# Nanobody variants against a thiol reductase thioredoxin

A phenylalanine sits beside a second one on a helix of the target, thiol reductase thioredoxin from Arcobacteraceae. Nearby lie another helix, bearing leucines, and a strand rich in charged residues.

Target sequence: MIEINKKEEILEILKTSKAVMLYFGATNCGVCQVLKPKIEDEISKKFSQIKQYYINSNQNLDIASFFNIFSSPTILVFFEGKEFKRYGRNISLDIFNSEIKRLYEMVF

Starting nanobody: EVQLVESGGGLVQPGGSLRLSCAASGFTSGINTYGWFRQAPGQEREFVALIIVYTGDTHYEDSAKGRFTISRDNAKNTVYLQMNSLKPEDTGVYFCAAHIRNLEEFESYVYWGQGTQVTVSS

Predicted structure:
Amino acid sequence: MIEINKKEEILEILKTSKAVMLYFGATNCGVCQVLKPKIEDEISKKFSQIKQYYINSNQNLDIASFFNIFSSPTILVFFEGKEFKRYGRNISLDIFNSEIKRLYEMVF
Amino acid sequence: EVQLVESGGGLVQPGGSLRLSCAASGFTSGINTYGWFRQAPGQEREFVALIIVYTGDTHYEDSAKGRFTISRDNAKNTVYLQMNSLKPEDTGVYFCAAHIRNLEEFESYVYWGQGTQVTVSS
Repeated sequence: MIEINKKEEILEILKTSKAVMLYFGATNCGVCQVLKPKIEDEISKKFSQIKQYYINSNQNLDIASFFNIFSSPTILVFFEGKEFKRYGRNISLDIFNSEIKRLYEMVF
Repeated sequence: EVQLVESGGGLVQPGGSLRLSCAASGFTSGINTYGWFRQAPGQEREFVALIIVYTGDTHYEDSAKGRFTISRDNAKNTVYLQMNSLKPEDTGVYFCAAHIRNLEEFESYVYWGQGTQVTVSS
């Protein structure tokens, strides 16, 4: 995942990309650190046309507020600039994969 | 301008259920999410649940997941929070919120209701 720290970069990515995942984590979040590589692997292997980015919510309160991020981790999935899915720390990877696959196949 | 009016709060025994309503009125164009937040005495306001307007998809705070359900009636511009298996720690003032996000202007706004009291006590 590429780390982003500027709202302007996120805006450009959402305007120009068909599919984007934003992973919101935190510095002192053990669940975020364990989950991040698992989500990264799933997207990279199965949904490679989804661009994936990491935001540290503690270091980017303005971005977190802009996207209604209230806990970590929070995963947002956008298709053509619109938020379609939002997942929290108790994510099921099987459900995540099935839901993303359905949306992915509608676009690609 | 969006105006939000909550109702449905009250006193209920542990294990009981309540259904909160949030009637939205005014200019509601551009709302990205509706949400429920709560504030217990001496605590900060905390997130409970939200619903994404475009897709109807929902997201919950961990303690609410499996017990609470957020839903929306598009025809009535009303958002609901069905609360089941209530516990004393669920006691607090529950606020409805509407969040508007404008990607082009890079701006966001949150509109709040006045709140409705929920008390879970024997």

All structures and binding outcomes here come from computation, not measurement. Numbering is sequential along each chain, and CDR1 to CDR3 are the nanobody's binding loops. Each step makes replacements in the reference, the best design so far, and is compared with it.

## R101K

Is R101K deleterious to binding?

Result: Yes, it is predicted to be deleterious. R101 in CDR3 lies against target F66 and F67 and forms a salt bridge with E83, close to the like-charged R86. Lysine keeps the charge but yields no reliable pose, so the reference stands.

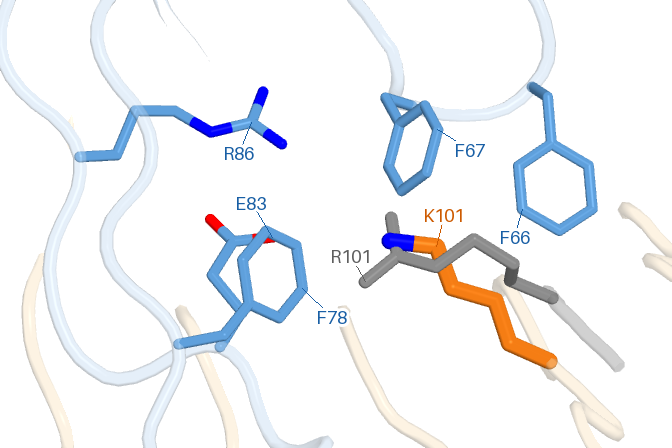
R101K, with the old side chain gray, the new one orange, and target F66, F67, E83 and R86 blue. Dashes in these pictures mark polar contacts in a single prediction; the text goes by what most predictions agree on, which may be fewer bonds.

## Y54Q and D57K

Is binding better after Y54Q and D57K, or not?

Result: It is predicted to be worse, and both are dropped. In CDR2, Y54 rests on target K82 and F84, while D57 pairs with K85. Reversing that charge may cause repulsion, but the pose is uncertain and neither replacement is isolated.

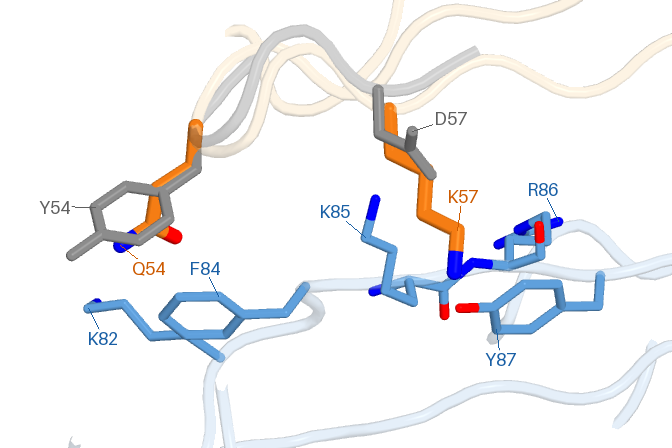
Y54Q and D57K laid onto the reference pose, near target K82, F84 and K85.

## T33S and E107R

Before I order T33S with E107R, does the pair hurt binding?

Result: Yes, predicted binding suffers. T33 in CDR1 hydrogen-bonds to target N68, and E107 in CDR3 only grazes target F66. The variant cannot be placed reliably, leaving the cause unclear and the reference unchanged.

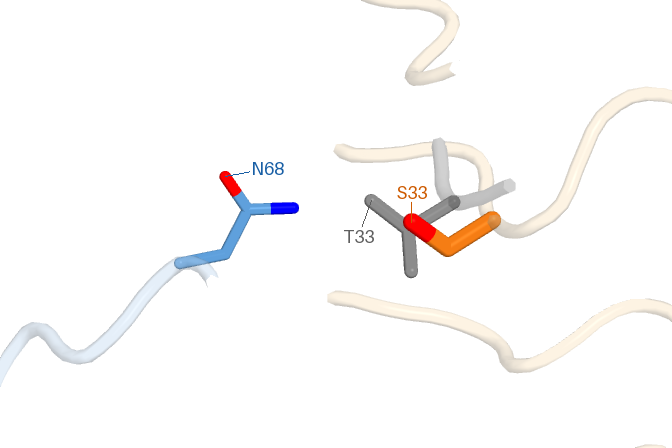
T33S beside target N68.

## R101S

Is R101S deleterious to binding?

Result: Yes, the prediction is worse, and arginine stays. No dependable pose emerges. Serine is probably too small to cover target F66 and F67, and it cannot form the salt bridge with E83.

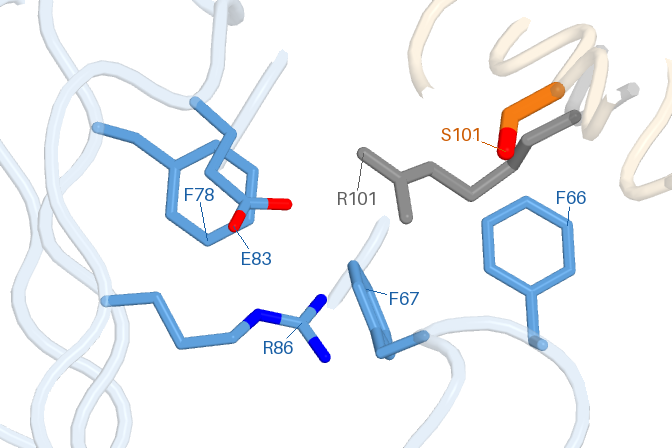
R101S near target F66, F67 and E83.

## H59D

Is binding better after H59D, or not?

Result: No, it is computed to be worse, so histidine remains. H59 in CDR2 lies against target R86. Aspartate might seem a natural partner for arginine, yet the variant has no convincing pose, suggesting that the ring's packing matters more.

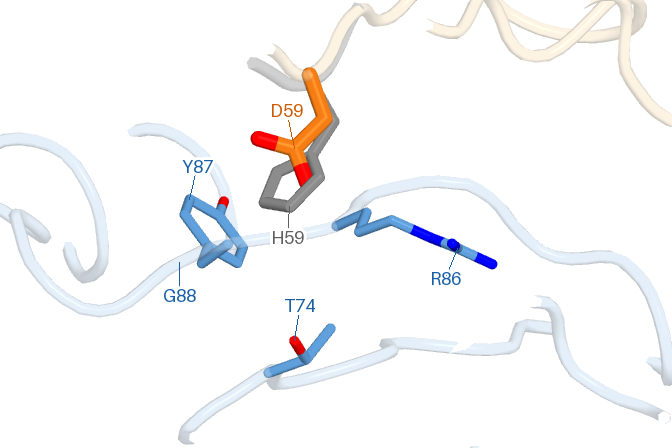
H59D near target R86 and Y87.

## R101I

Before I order R101I, does it hurt binding?

Result: No, it is predicted to help, and it enters the reference. Isoleucine keeps the contacts with target F66 and F67, giving up both the E83 salt bridge and the like charge near R86. Since lysine and serine fare worse, this spot appears to suit uncharged, hydrophobic bulk.

Elsewhere, binder N32 gains a hydrogen bond to target E83, and binder I52 and H99 reach K85 and F67 respectively. Binder T33 loses its bond to N68, and L103 leaves target F66.

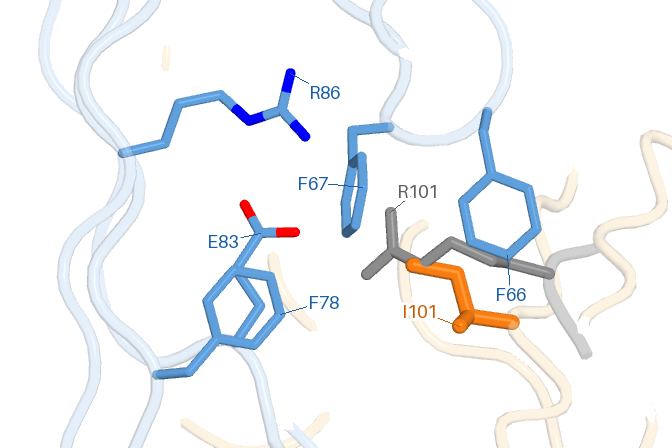
R101I near target F66, F67, E83 and R86.

## F106M

Is F106M deleterious to binding?

Result: No, it is about neutral in the model, and the reference keeps F106. This CDR3 ring now lies along target E8, L11 and K15. Methionine retains the first two, perhaps enough to stand in for it, although binder L103 loses target L11 and binder E104 loses its salt bridge to K15.

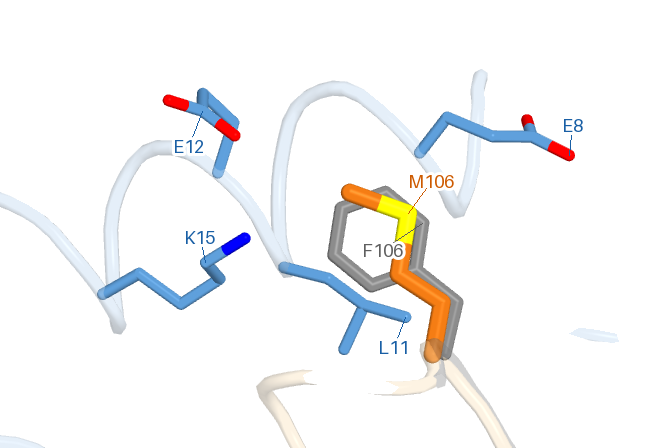
F106M beside target E8, L11 and K15.

## I52Y

Is binding better after I52Y, or not?

Result: It is predicted to be worse, so I52 stays. This CDR2 residue touches target E83 and K85. Tyrosine adds contact with F84 and hydrogen bonds to E83 and the R86 backbone. However, binder N32 loses its bond to E83, and binder Y54 and T55 lose, respectively, packing and a backbone bond with F84. The larger ring seems to gain contacts at its neighbors' expense.

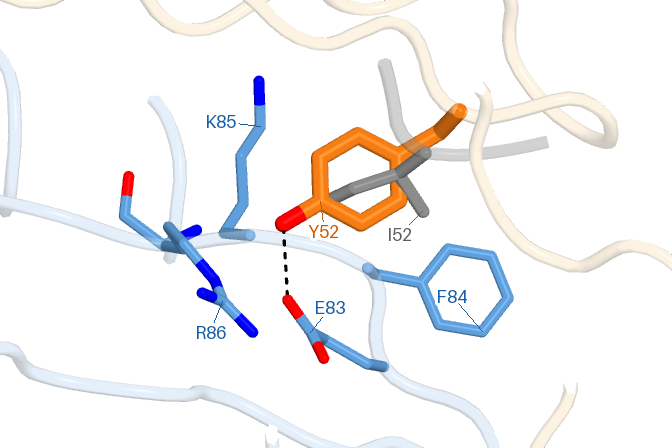
I52Y beside target E83, F84, K85 and R86.

## Y54A and T55S

Before I order Y54A with T55S, does the pair hurt binding?

Result: No, predicted binding improves greatly, and both are carried forward. The smaller CDR2 residues still touch target F84, and serine preserves threonine's hydrogen bond to its backbone. Binder I52 now reaches F84 too. Less bulk may let the loop settle against the strand, though neither replacement can be credited alone.

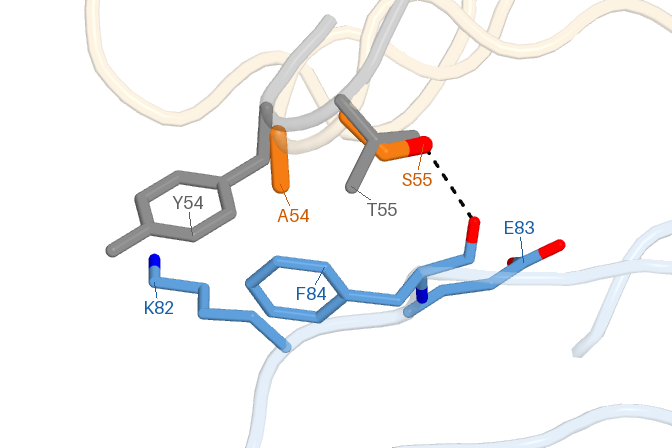
Y54A and T55S beside target K82, E83 and F84.

## S55W and F106W

Are S55W and F106W deleterious together?

Result: Yes, severely so in the prediction, and neither is kept. S55 bonds to the backbone of target F84, and F106 lies along the helix carrying target L11. Either tryptophan could crowd its site, but there is no trustworthy pose to show which.

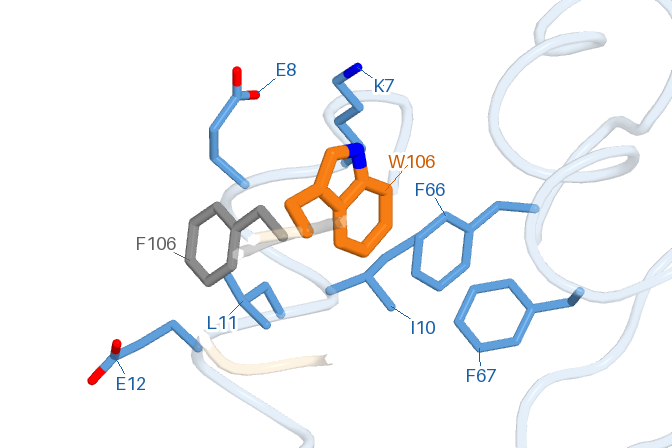
F106W near target E8, L11 and F66.

## L103Y and F106R

Is binding better after L103Y and F106R, or not?

Result: No, it is computed to be far worse, and the reference holds. L103 in CDR3 touches target L14, K15 and G81; tyrosine instead meets L11 and L14 and bonds to the G81 backbone. R106 keeps target E8 and L11 and adds a backbone hydrogen bond to K7. Both positions lose target K15, as does binder E104, which may outweigh the new bonds.

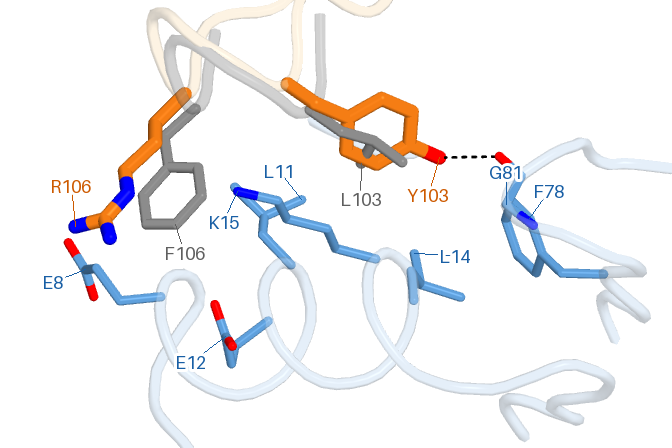
L103Y and F106R near target L11, L14, K15 and G81.

## S108Y

Before I order S108Y, does it hurt binding?

Result: No, it is expected to help, and it joins the reference. S108 in CDR3 touches target F66 and bonds to its backbone. Tyrosine trades that bond for packing across K7, L11, F66 and F67. Covering this largely hydrophobic patch plausibly outweighs the packing that CDR2 loses on target K85 and R86.

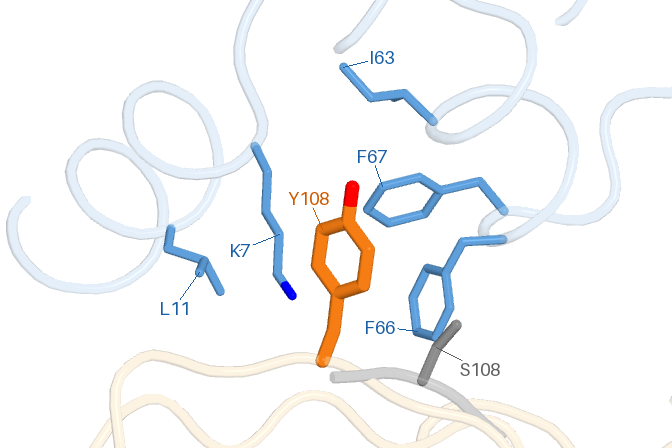
S108Y among target K7, L11, F66 and F67.

## I52Q and I101T

Are I52Q and I101T deleterious together?

Result: Yes, predicted binding is far worse, with no reliable pose, so both isoleucines stay. I52 rests on target E83 and F84, and I101 on target L14, F66 and F67. Both replacements add polarity where nonpolar packing seems useful, and either could be responsible.

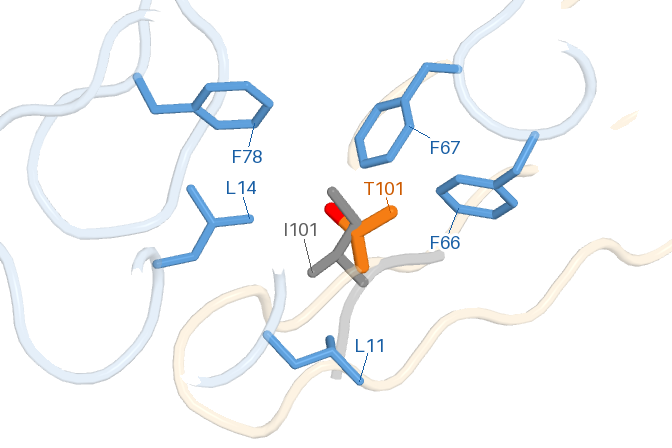
I101T laid onto the reference pose, near target L14, F66 and F67.

## D57N

Is binding better after D57N, or not?

Result: It is modelled as far worse, and D57 remains. Asparagine has nearly the shape of aspartate but lacks the charge for a salt bridge with target K85. Although the variant's pose is uncertain, this single replacement suggests that the charge pair matters.

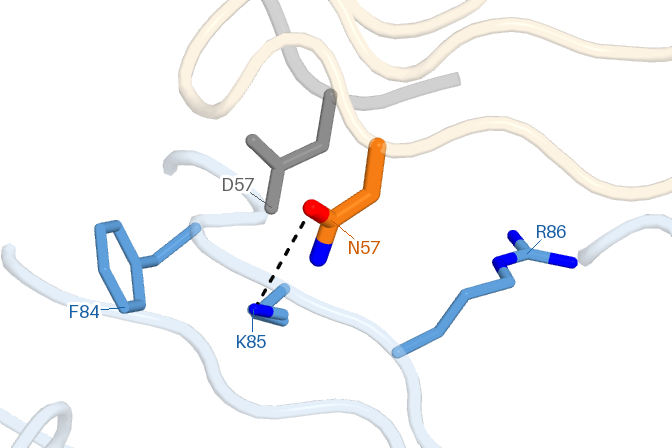
D57N beside target F84, K85 and R86.

## D57E and F106W

Before I order D57E with F106W, does the pair hurt binding?

Result: Yes, predicted binding suffers badly, and both are dropped. Glutamate keeps the charge facing target K85 but is longer, while tryptophan enlarges a ring that now rests on target E8, L11 and E12. No dependable pose emerges. F106W also appears in an earlier losing pair, so glutamate cannot be singled out.

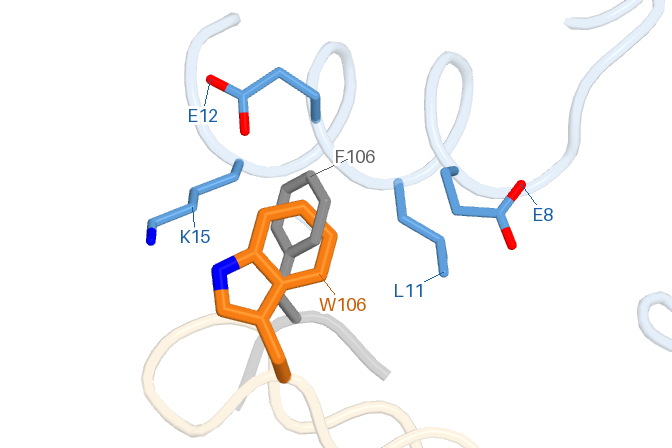
F106W beside target E8, L11 and E12.

## L103I and Y108H

Are L103I and Y108H deleterious together?

Result: Yes, strongly so by prediction, and the reference stands. L103 fits against target L11, L14 and K15, and Y108 covers the patch around target F66. Isoleucine branches differently and histidine is smaller and more polar, so either might loosen the packing, though the variant cannot be placed with confidence.

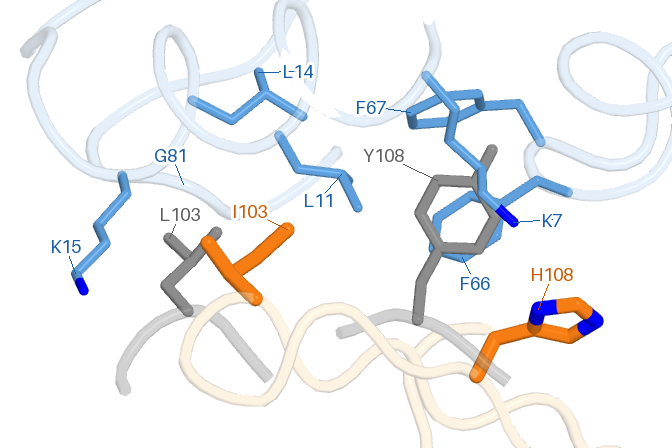
L103I and Y108H near target L11, L14, F66 and F67.

## H59D and F106G

Is binding better after H59D and F106G, or not?

Result: No, it is predicted to be much worse, without a credible pose, and neither is kept. H59D, already unfavorable alone, removes the ring against target R86. Glycine leaves no side chain to cover target E8, L11 and E12, probably adding to the loss.

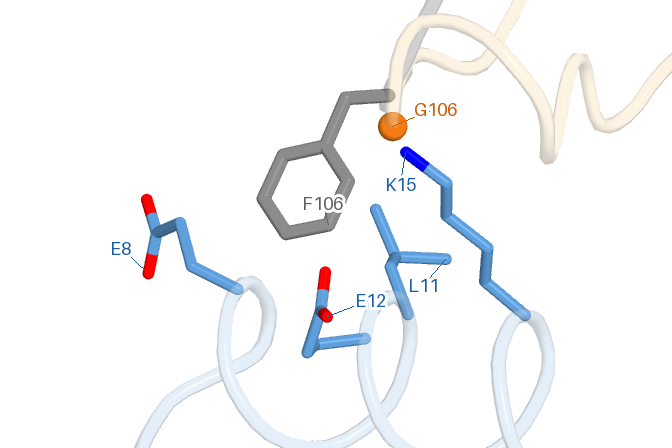
F106G beside target E8, L11 and E12.

## I100M

Before I order I100M, does it hurt binding?

Result: No, the predicted effect is essentially neutral, and I100 stays. Either side chain at this CDR3 position only brushes target F66, which may explain the tolerance. Nearby contacts shift, with binder I101 losing target L14, Y108 losing target F67, and F106 exchanging target E8 for K15.

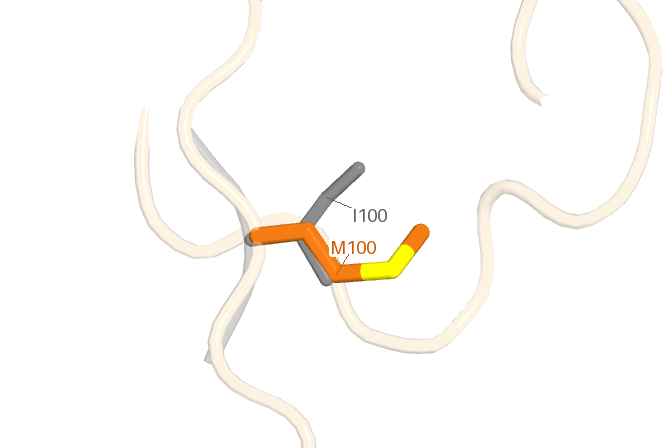
I100M, with no target residue near enough to be drawn.

## The preferred design

The best design in the series carries Y54A, T55S, R101I and S108Y. It is predicted to bind far better than the start, and its interface is modelled with confidence.

Final sequence: EVQLVESGGGLVQPGGSLRLSCAASGFTSGINTYGWFRQAPGQEREFVALIIVASGDTHYEDSAKGRFTISRDNAKNTVYLQMNSLKPEDTGVYFCAAHIINLEEFEYYVYWGQGTQVTVSS

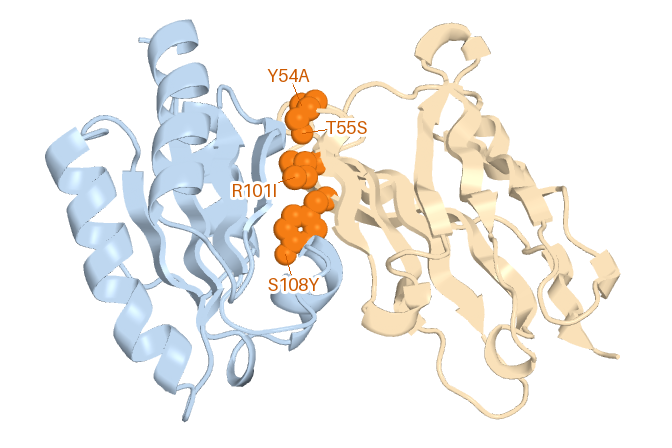
The final complex, with the target pale blue, the binder pale orange, and side chains that differ from the start as orange spheres.

## What does this target want from a binder?

On the target's helices, the predictions favor hydrophobic cover from CDR3. Binder I101 and Y108 share target F66 and F67, while binder L103 and F106 gather around target L11. Position 101 does best with a branched nonpolar side chain, and 108 with tyrosine's broad ring. Methionine is tolerated at 106 and at the peripheral position 100.

Along the target's strand, they favor a compact CDR2: isoleucine at 52, small residues at 54 and 55 with a hydrogen bond to the target F84 backbone, aspartate at 57 opposite K85, and histidine at 59 against R86. Binder N32 and H99 add hydrogen bonds to target E83 and N68, and framework F37 and F47 cover target F70, though these binder positions are not varied.

The predictions argue against a positive charge or serine at 101, tyrosine at 52, loss of the negative charge at 57, and aspartate at 59. Tryptophan or arginine at 106 and replacements at 103 also warrant caution, though that evidence comes only from pairs. Extra hydrogen bonds do not ensure a better prediction when neighboring contacts are lost.